A protein surface that sets exposed tryptophan and methionine side chains beside a crowd of charges poses a problem of chemical matching. Covering nonpolar groups is generally favorable, but covering a charge is costly unless something takes the place of the water around it. The DUF4214 domain-containing protein from Oscillatoriales presents such a surface, here to an antibody Fv. All the gains, losses and neutral results described below, like the structures behind them, are estimated by computation rather than measured.

The target sequence is: MNPEATQRLQESIQKTLSTHAKSDKSYLWMAYWVIFEREADADGLEGWLNDIKSGLSRADVIKKMVESSEFKKRLSDVTS

The starting Fv is: VH: EVQLVESGGGLVQPGGSLRLSCAASGYTDDIGPMHWVRQAPGKGLEWVGYNNLFTGRKNYNEKFKGRFTISSDKSKNTAYLQMNSLRAEDTAVYYCSRVHYLEYQGYWGQGTLVTVSS VL: DIQMTQSPSSLSASVGDRVTITCRASQAERRYLAWYQQKPGKAPKLLIYSASNRATGVPSRFSGSGSGTDFTLTISSLQPEDFATYYCQERYKRPRTFGQGTKVEIK

The predicted pose of the binder on its target:
């Protein structure tokens, strides 16, 4: 997926989640379902919450998720 | 307290159709998807599918070959399972289920029995 | 698709026994494994999520472990209310496959 398409996807996801999320935990839960089509695991959720507490923005979380190997594999499976 | 109640089960002939309902009540910070799971008499659990509330995507066990359709009505806090072209092997108790992320508490309905028989 | 194979299919045990049930996935997978307890005529109850985390209200005698293809549910000291059928479920890939179940009966 080209960089412009990736950025548009990130921005769309971030806008949707920011409109609906009531907390960082809610934001992350929704992000998992939107990006990975699965529930967040306990360890993953704890890790992201700690990163946010340490200064990682919600936007940066979405960027890292859509750049992950898991997401790229999921897109390859869906688009092929 | 959160409760899930299935309804709409009953006796139907092969080839028939039936719509099951799953009504949710109580604390309803409705963040997780609703799953459908069935259990044939004396058998184990079988996942039917879910509705991803955030994307609108439906996910089905391919075994059902488009015979089953999952939907919801947010205004009634109710999920539906439409079952068409029913077969004897579809005889089962059908459950709805969800996991609430804040408490990691699994919620299941009591189940509704579907019997497909001549 | 991932196949989930439980063993044993059934076992007999006495109150106070340590009970171990295993679940093997046909492919290595992430730790999105859940364990459920089901009593006759009742809906399943979530015991363990993410392979090793107890759901709210589940007694500490229940524990889960494992990774890759091999996962276990352990009941450290079986109680009368623990006689039931136990199912594992993979929750990462689709379909979200259940094991065939393990029935724990009174000896």
């Amino acid at each position: 997926m080209n960089p412009e398409a990736t950025q548009r996807l990130q921005e769309s996801i971030q806008k949707t989640l920011s409109t609906h999320a009531k907390s960082d935990k809610s934001y992350l839960w929704m992000a998992y379902w939107v990006i990975f089509e699965r529930e967040a695991d306990a360890d993953g959720l704890e890790g992201w919450l700690n990163d946010i507490k340490s200064g990682l923005s919600r936007a940066d979380v979405i960027k890292k998720m859509v750049e992950s190997s898991e997401f790229k594999k999921r897109l390859s499976d869906v688009t092929s | 307290e959160v409760q899930l109640v299935e309804s709409g089960g009953g006796l139907v002939q092969p080839g028939g159709s039936l719509r099951l309902s799953c009504a949710a009540s109580g604390y309803t910070d409705d963040i997780g998807p609703m799953h459908w799971v069935r259990q044939a008499p004396g058998k184990g659990l079988e996942w039917v599918g879910y509705n991803n509330l955030f994307t609108g995507r439906k996910n089905y066990n391919e075994k059902f070959k488009g015979r089953f359709t999952i939907s919801s009505d947010k205004s009634k806090n109710t999920a539906y399972l439409q079952m068409n072209s029913l077969r004897a092997e579809d005889t089962a108790v059908y459950y709805c289920s969800r996991v609430h992320y804040l408490e990691y508490q699994g919620y299941w309905g009591q189940g509704t029995l579907v019997t497909v028989s001549s | 698709d991932i196949q989930m194979t439980q063993s044993p299919s059934s076992l007999s045990a006495s109150v106070g026994d340590r009970v171990t049930i295993t679940c093997r996935a046909s492919q290595a997978e992430r730790r999105y494994l859940a364990w459920y307890q089901q009593k006759p005529g009742k809906a399943p109850k979530l015991l363990i999520y993410s392979a090793s985390n107890r759901a709210t209200g589940v007694p500490s005698r229940f524990s889960g472990s494992g990774s890759g293809t091999d996962f276990t549910l352990t009941i450290s000291s079986l109680q009368p209310e623990d006689f039931a059928t136990y199912y594992c479920q993979e929750r990462y890939k689709r379909p979200r496959t259940f094991g065939q179940g393990t029935k724990v009966e009174i000896k």

Numbering is sequential along each chain. Binder residues are marked HC for the heavy chain or LC for the light chain, and unmarked residues belong to the target. Each trial is made from, and compared with, the best design so far, called the reference.

At the start, HC CDR-H2 meets the helix bearing M30, W33 and V34, while HC Y50, HC N52, HC R57 and HC N59 make polar contacts with nearby E37. CDR-H3 lies against K25, S26 and W29, and the light chain faces R38, E39, D41 and E70.

Trial 1 combines HC Y50F/L102Q with LC S50K and is expected to hurt. In the reference, HC Y50 rests against W33 and hydrogen bonds to E37, HC L102 lies against K25, and LC S50 grazes D41 and A42. Phenylalanine lacks the hydroxyl for the E37 bond, which may matter, but the variant cannot be placed reliably on the target, so its contacts offer no explanation.

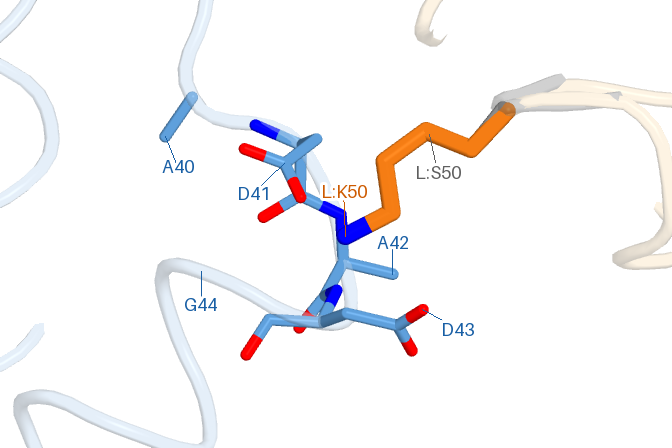
LC S50K is overlaid on the earlier pose near target A40 to G44, with the old side chain in gray, the new one in orange and target residues in blue. In every panel, a dashed line is a polar contact in that particular model; the text follows the consensus of the predictions, so the two can differ.

In trial 2, HC I31V/V99D with LC Y32K is expected to make little difference. LC Y32 in CDR-L1 hydrogen bonds to R38 and D41; the lysine forms a salt bridge with D41 but sits near the positive R38. HC D99 likewise brings a negative charge close to E39, and HC V31 makes no lasting contact. Attraction and repulsion may roughly cancel.

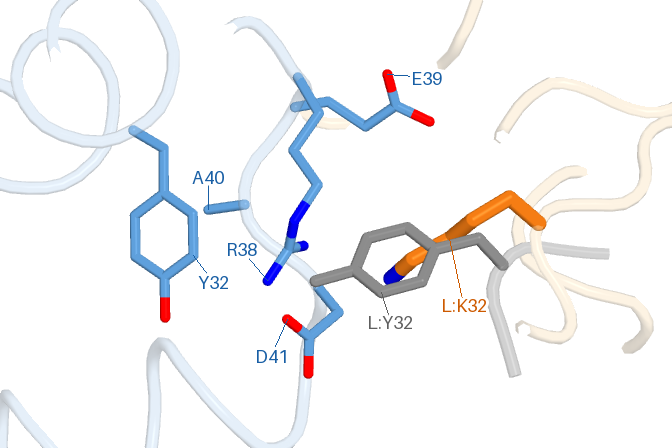
LC Y32K is shown with target Y32, R38, E39, A40 and D41.

The single replacement of trial 3, HC P33V, is expected to help. Both proline and valine at this CDR-H1 position lie against W33, and HC R57 now also leans on E37. The branched valine may fit the indole better or let the loop settle differently, although the contacts hardly distinguish the two. This variant becomes the reference.

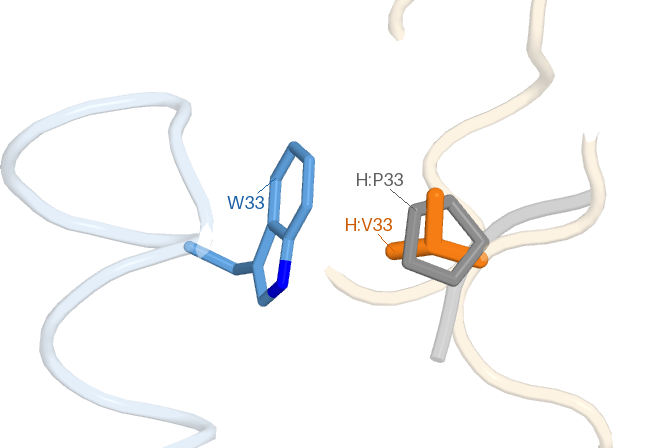
HC P33V is shown beside target W33.

Trial 4 tests HC N52F, which is expected to hurt. The CDR-H2 asparagine hydrogen bonds to E37 and the backbone of W33, whereas phenylalanine offers only nonpolar contact with W33 and V34. Its neighbors also move: HC F54 leaves W33 for T16 and H20, and HC T55 loses V34. In this setting, the ring apparently fails to repay the bonds and packing it displaces.

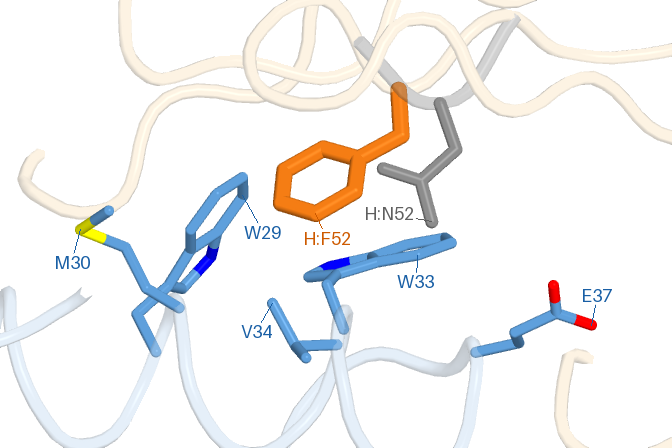
HC N52F is shown with target W29, M30, W33, V34 and E37.

Trial 5 joins HC N52F to LC R31K/Y32V, and the expected effect is about neutral. HC F52 lies against W29 and W33, again at the cost of the asparagine's hydrogen bonds. LC V32 trades the tyrosine's bonds to R38 and D41 for packing against R38 and E39, while LC K31 only brushes D41 and D43. Comparison with trial 4 suggests that the light chain pair offsets the cost of the phenylalanine.

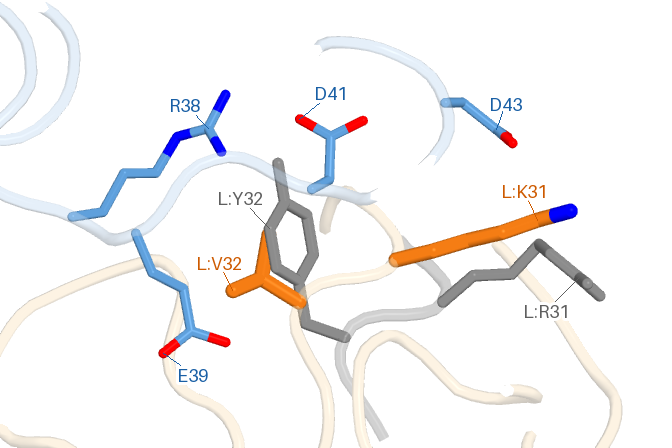
LC R31K/Y32V is shown with target R38, E39, D41 and D43.

In trial 6, HC Y101S with LC N53V/Y92Q is expected to leave matters much as they are. Serine keeps little of the CDR-H3 tyrosine's contact with S26 and W29, LC Q92 gives up R38, and LC V53 loses a faint contact with A42. The binder shifts, and HC L102 reaches W29. That rearrangement may compensate, but the contacts do not fully explain why the losses cost so little.

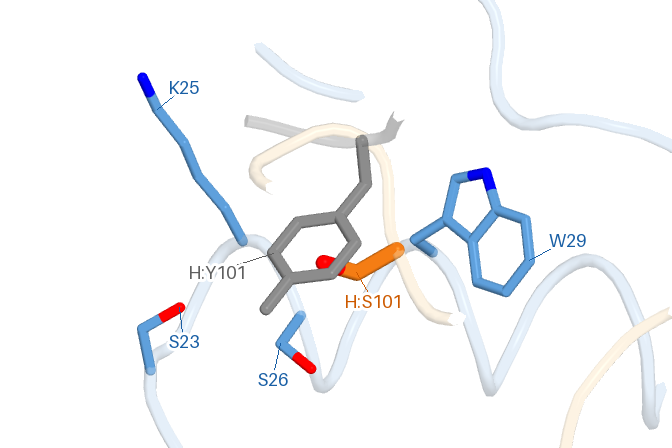
HC Y101S is shown with target S23, K25, S26 and W29.

Trial 7, HC I31V with LC Y32V/N53R, is expected to help. HC V31 settles against W29 and M30, which the isoleucine did not steadily reach, and LC V32 again lies against R38 and E39. In CDR-L2, where asparagine only skimmed A42, LC R53 covers that residue and forms salt bridges with D43 and E46. A long positive side chain suits this acidic patch, and both valines have appeared in neutral trials, so the arginine is a plausible but unproven source of the gain. All three replacements enter the reference.

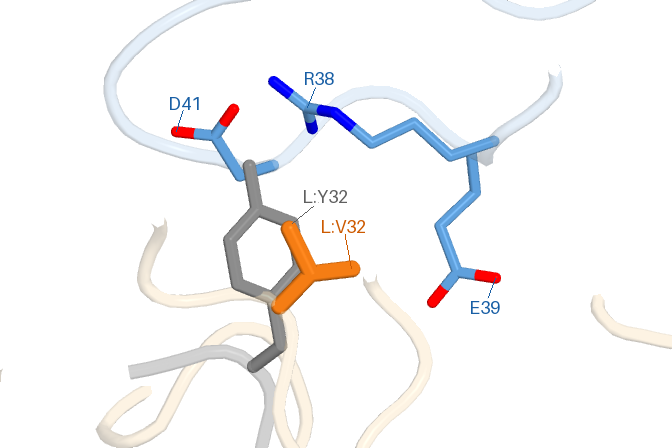
LC Y32V is shown with target R38, E39 and D41.

Trial 8 introduces HC D30E and LC V32E/R91D, a combination expected to hurt. LC E32 leaves R38 and E39 and presses a carboxylate toward D41. In CDR-L3, LC D91 loses the arginine's salt bridge with E39, while HC E30 merely exchanges a glancing contact with H20 for one with W29. The likely difficulty is added negative charge opposite an already acidic loop.

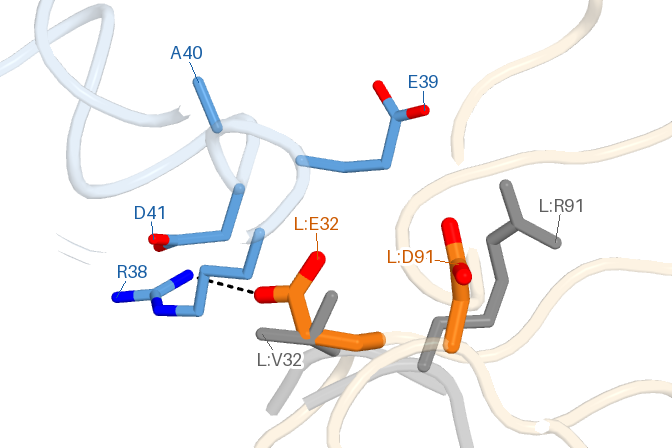
LC V32E/R91D is shown with target R38, E39, A40 and D41.

Trial 9 makes HC N52F/R57L/V99N and is expected to help. In CDR-H3, HC N99 lies against W29 and hydrogen bonds to W33 and E39, where valine only grazed W29. Unlike the aspartate of trial 2, a neutral amide can approach E39 without repulsion. HC L57 gives up a salt bridge with E37 but also removes a positive charge near R74.

HC F52 now covers M30 and W33. The asparagine it replaces has already lost its target hydrogen bonds in this reference, so there is probably less to sacrifice than in trial 4. The backbone of HC V31 also gains a hydrogen bond to W29. The three replacements are carried forward together, with their separate contributions unknown.

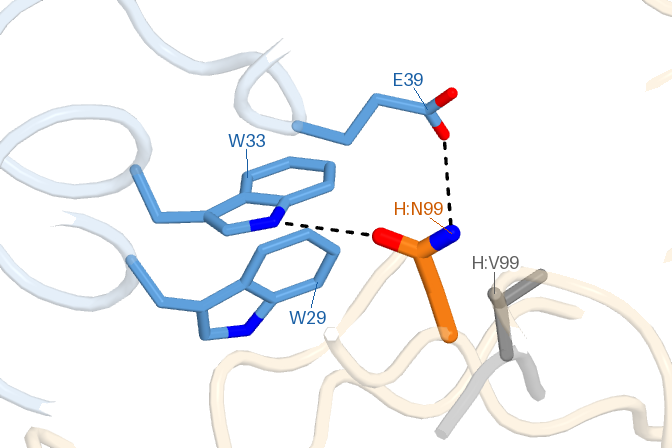
HC V99N is shown with target W29, W33 and E39.

In trial 10, HC Y101H with LC R31F/V32G is expected to hurt greatly. Histidine keeps S26 and W29 but loses K25. LC F31 lies against R38 and D41 in place of the arginine's salt bridge with D43, and glycine has no side chain to continue the contact of LC V32 with R38 and E39. HC V31 also comes away from W29. Losses across both chains may account for the size of the effect.

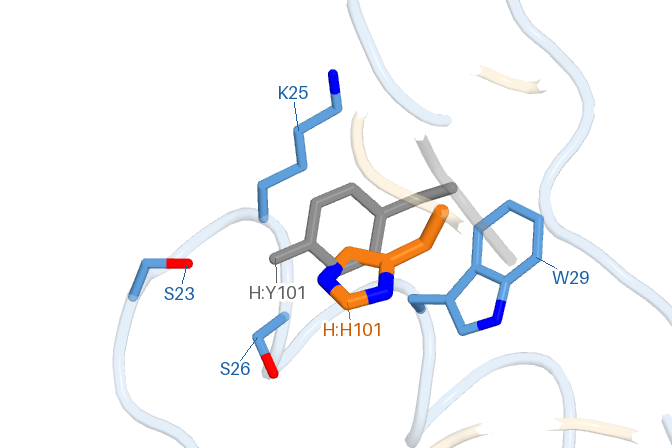
HC Y101H is shown with target S23, K25, S26 and W29.

Trial 11, HC F52R/F54M/Y101R, is also expected to hurt severely. The original rings together cover T16, H20, K25, S26, W29, M30 and W33. The variant adopts a different pose, with both arginines paired to D51, HC R101 against G44, G47 and W48, and HC M54 out of steady contact. The new salt bridges appear to be a poor exchange for coverage of the nonpolar face.

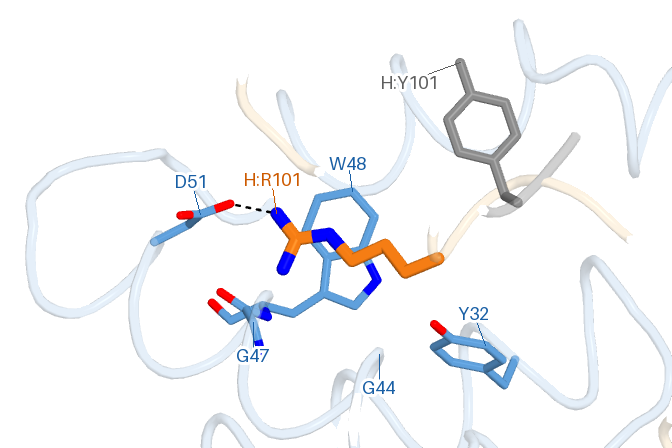
HC Y101R is shown near target Y32, G44, G47, W48 and D51, with the earlier binder overlaid on the new pose.

In trial 12, HC F54I is expected to have no appreciable effect. Isoleucine keeps H20 but not the ring's contacts with T16 and M30. Meanwhile, HC F52 gains W29, HC T55 gains V34, and LC R31 loses its salt bridge with D43. This CDR-H2 position seems not to need an aromatic ring, perhaps because its neighbors can adjust.

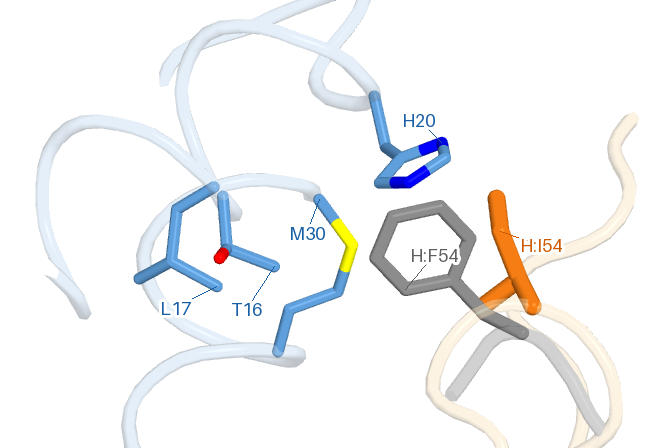
HC F54I is shown with target T16, L17, H20 and M30.

Trial 13 makes the framework replacement LC Y49N, which is expected to hurt. The tyrosine only brushes A42, so losing that contact explains little. However, LC S50 also loses D41, HC F52 loses M30, and the backbone bond from HC V31 to W29 disappears. The ring may support the arrangement of the binding loops.

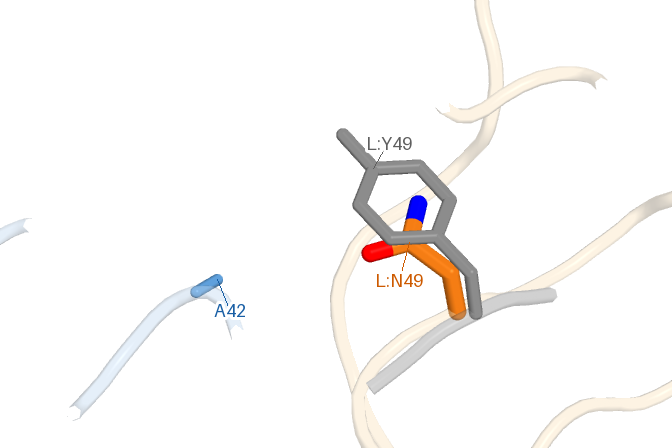
LC Y49N is shown beside target A42.

For trial 14, HC D30N is expected to be essentially neutral. Neither side chain in CDR-H1 holds a steady contact with the target, so the charge removed here probably has little to interact with.

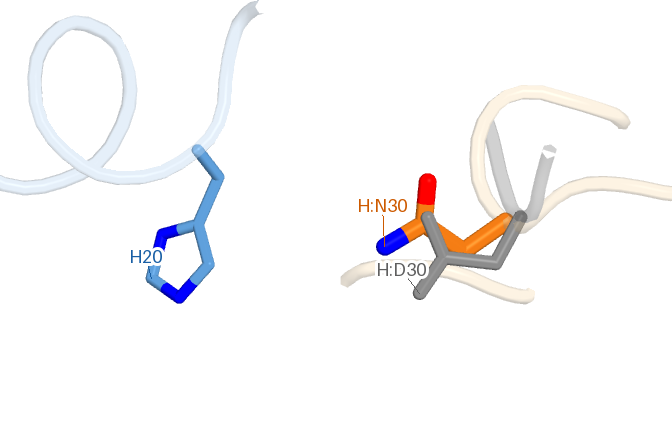
HC D30N is shown with target H20.

Trial 15 combines HC N99R with LC Y49H/R91A and is expected to hurt. HC R99 keeps W29 and forms a salt bridge with E39 but loses the asparagine's hydrogen bond to W33. LC A91 gives up the existing bridge to E39, and LC H49 skims A42 much as tyrosine does. HC N59 also loses its bond to E37. Supplying E39 with an arginine from the other chain apparently does not make up for these changes.

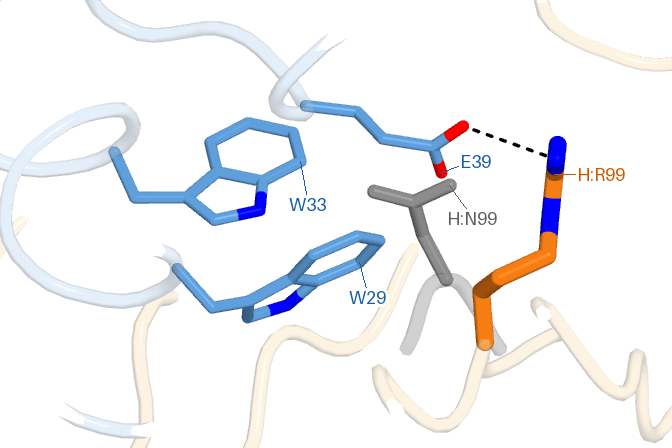
HC N99R is shown with target W29, W33 and E39.

Trial 16, HC Y50N/N99V with LC R91Y, is expected to hurt substantially. HC N50 retains little of the tyrosine's contact with W33, and HC V99 loses W29 along with the hydrogen bonds to W33 and E39. LC Y91 still lies against E39 but cannot form a salt bridge. Depriving that glutamate of polar partners while uncovering W33 is a plausible cause.

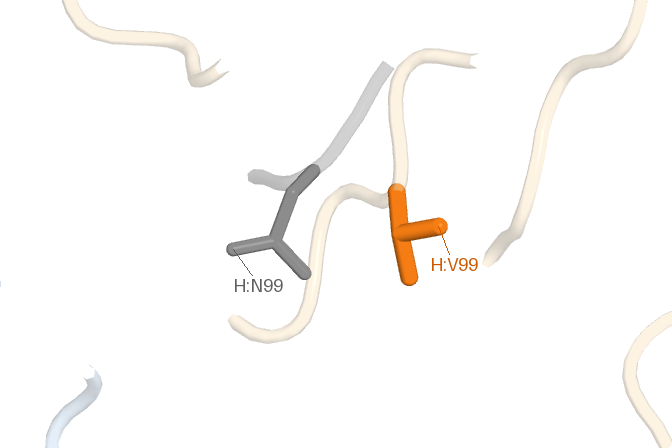
HC N99V is shown with the earlier binder overlaid on the new pose and no target residue near enough to draw.

In trial 17, HC G32N/F54L/T55L is expected to help. HC L54 keeps H20 while releasing T16 and M30, and HC L55 takes over M30, where threonine only grazed V34. HC F52 extends to W29, and HC L57 closes onto W33 and V34. The leucines seem to spread nonpolar contact more effectively along the helix. HC N32, like the glycine, makes no steady target contact, though an indirect role is possible. This variant becomes the reference.

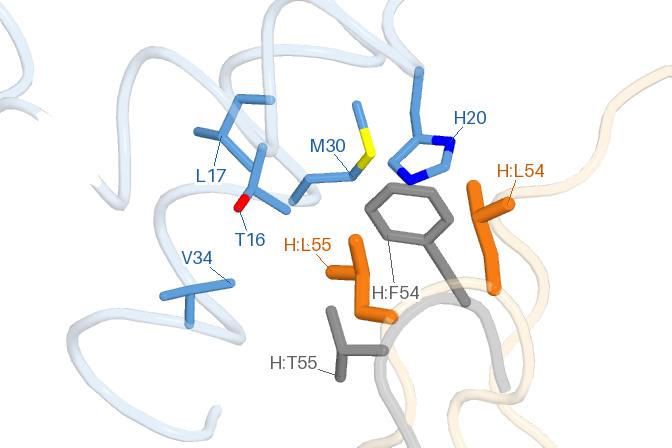
HC F54L/T55L is shown with target T16, L17, H20, M30 and V34.

The best design overall is that of trial 17, carrying HC I31V/G32N/P33V/N52F/F54L/T55L/R57L/V99N and LC Y32V/N53R. It is predicted to be far better than the start, and its interface is modelled with confidence.

Its sequence is: VH: EVQLVESGGGLVQPGGSLRLSCAASGYTDDVNVMHWVRQAPGKGLEWVGYNFLLLGLKNYNEKFKGRFTISSDKSKNTAYLQMNSLRAEDTAVYYCSRNHYLEYQGYWGQGTLVTVSS VL: DIQMTQSPSSLSASVGDRVTITCRASQAERRVLAWYQQKPGKAPKLLIYSASRRATGVPSRFSGSGSGTDFTLTISSLQPEDFATYYCQERYKRPRTFGQGTKVEIK

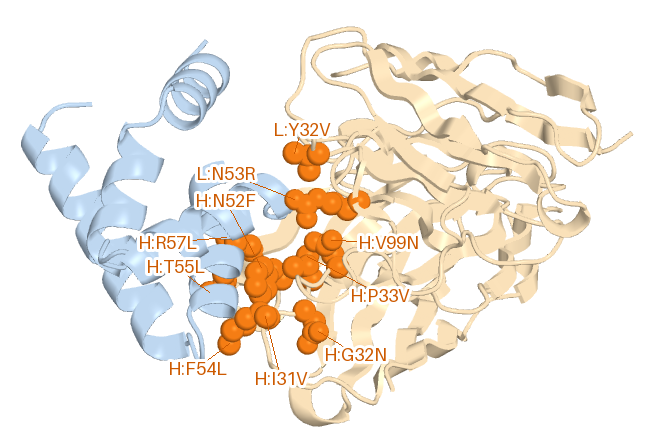
The final complex is shown with the target in pale blue, the binder in pale orange and side chains that differ from the start as orange spheres.

The predictions favor a binder that covers W29, M30, W33 and V34 with nonpolar side chains: valines at HC 31 and 33, aromatic rings at HC 50, 52, 101 and 104, and leucines at HC 55 and 57, with HC L54 reaching H20. Context matters, since HC F52 is unfavorable when it is introduced alone in place of a hydrogen-bonded asparagine.

Around that patch, they favor hydrogen bond donors and positive charges facing the acids. HC Y50, HC N59 and LC R94 serve E37, HC N99 and LC R91 serve E39, LC R31 and LC R53 serve the D43/E46 patch, and LC R30 pairs with E70. A compact, uncharged LC V32 suits the mixed charges of R38 and E39. The predictions argue against placing carboxylates opposite E39 and D41, exchanging the heavy chain's rings for arginines, leaving E39 without polar partners, or shrinking the framework residue LC Y49. Because most replacements are tested in groups, these preferences are better supported as a pattern than at any single position.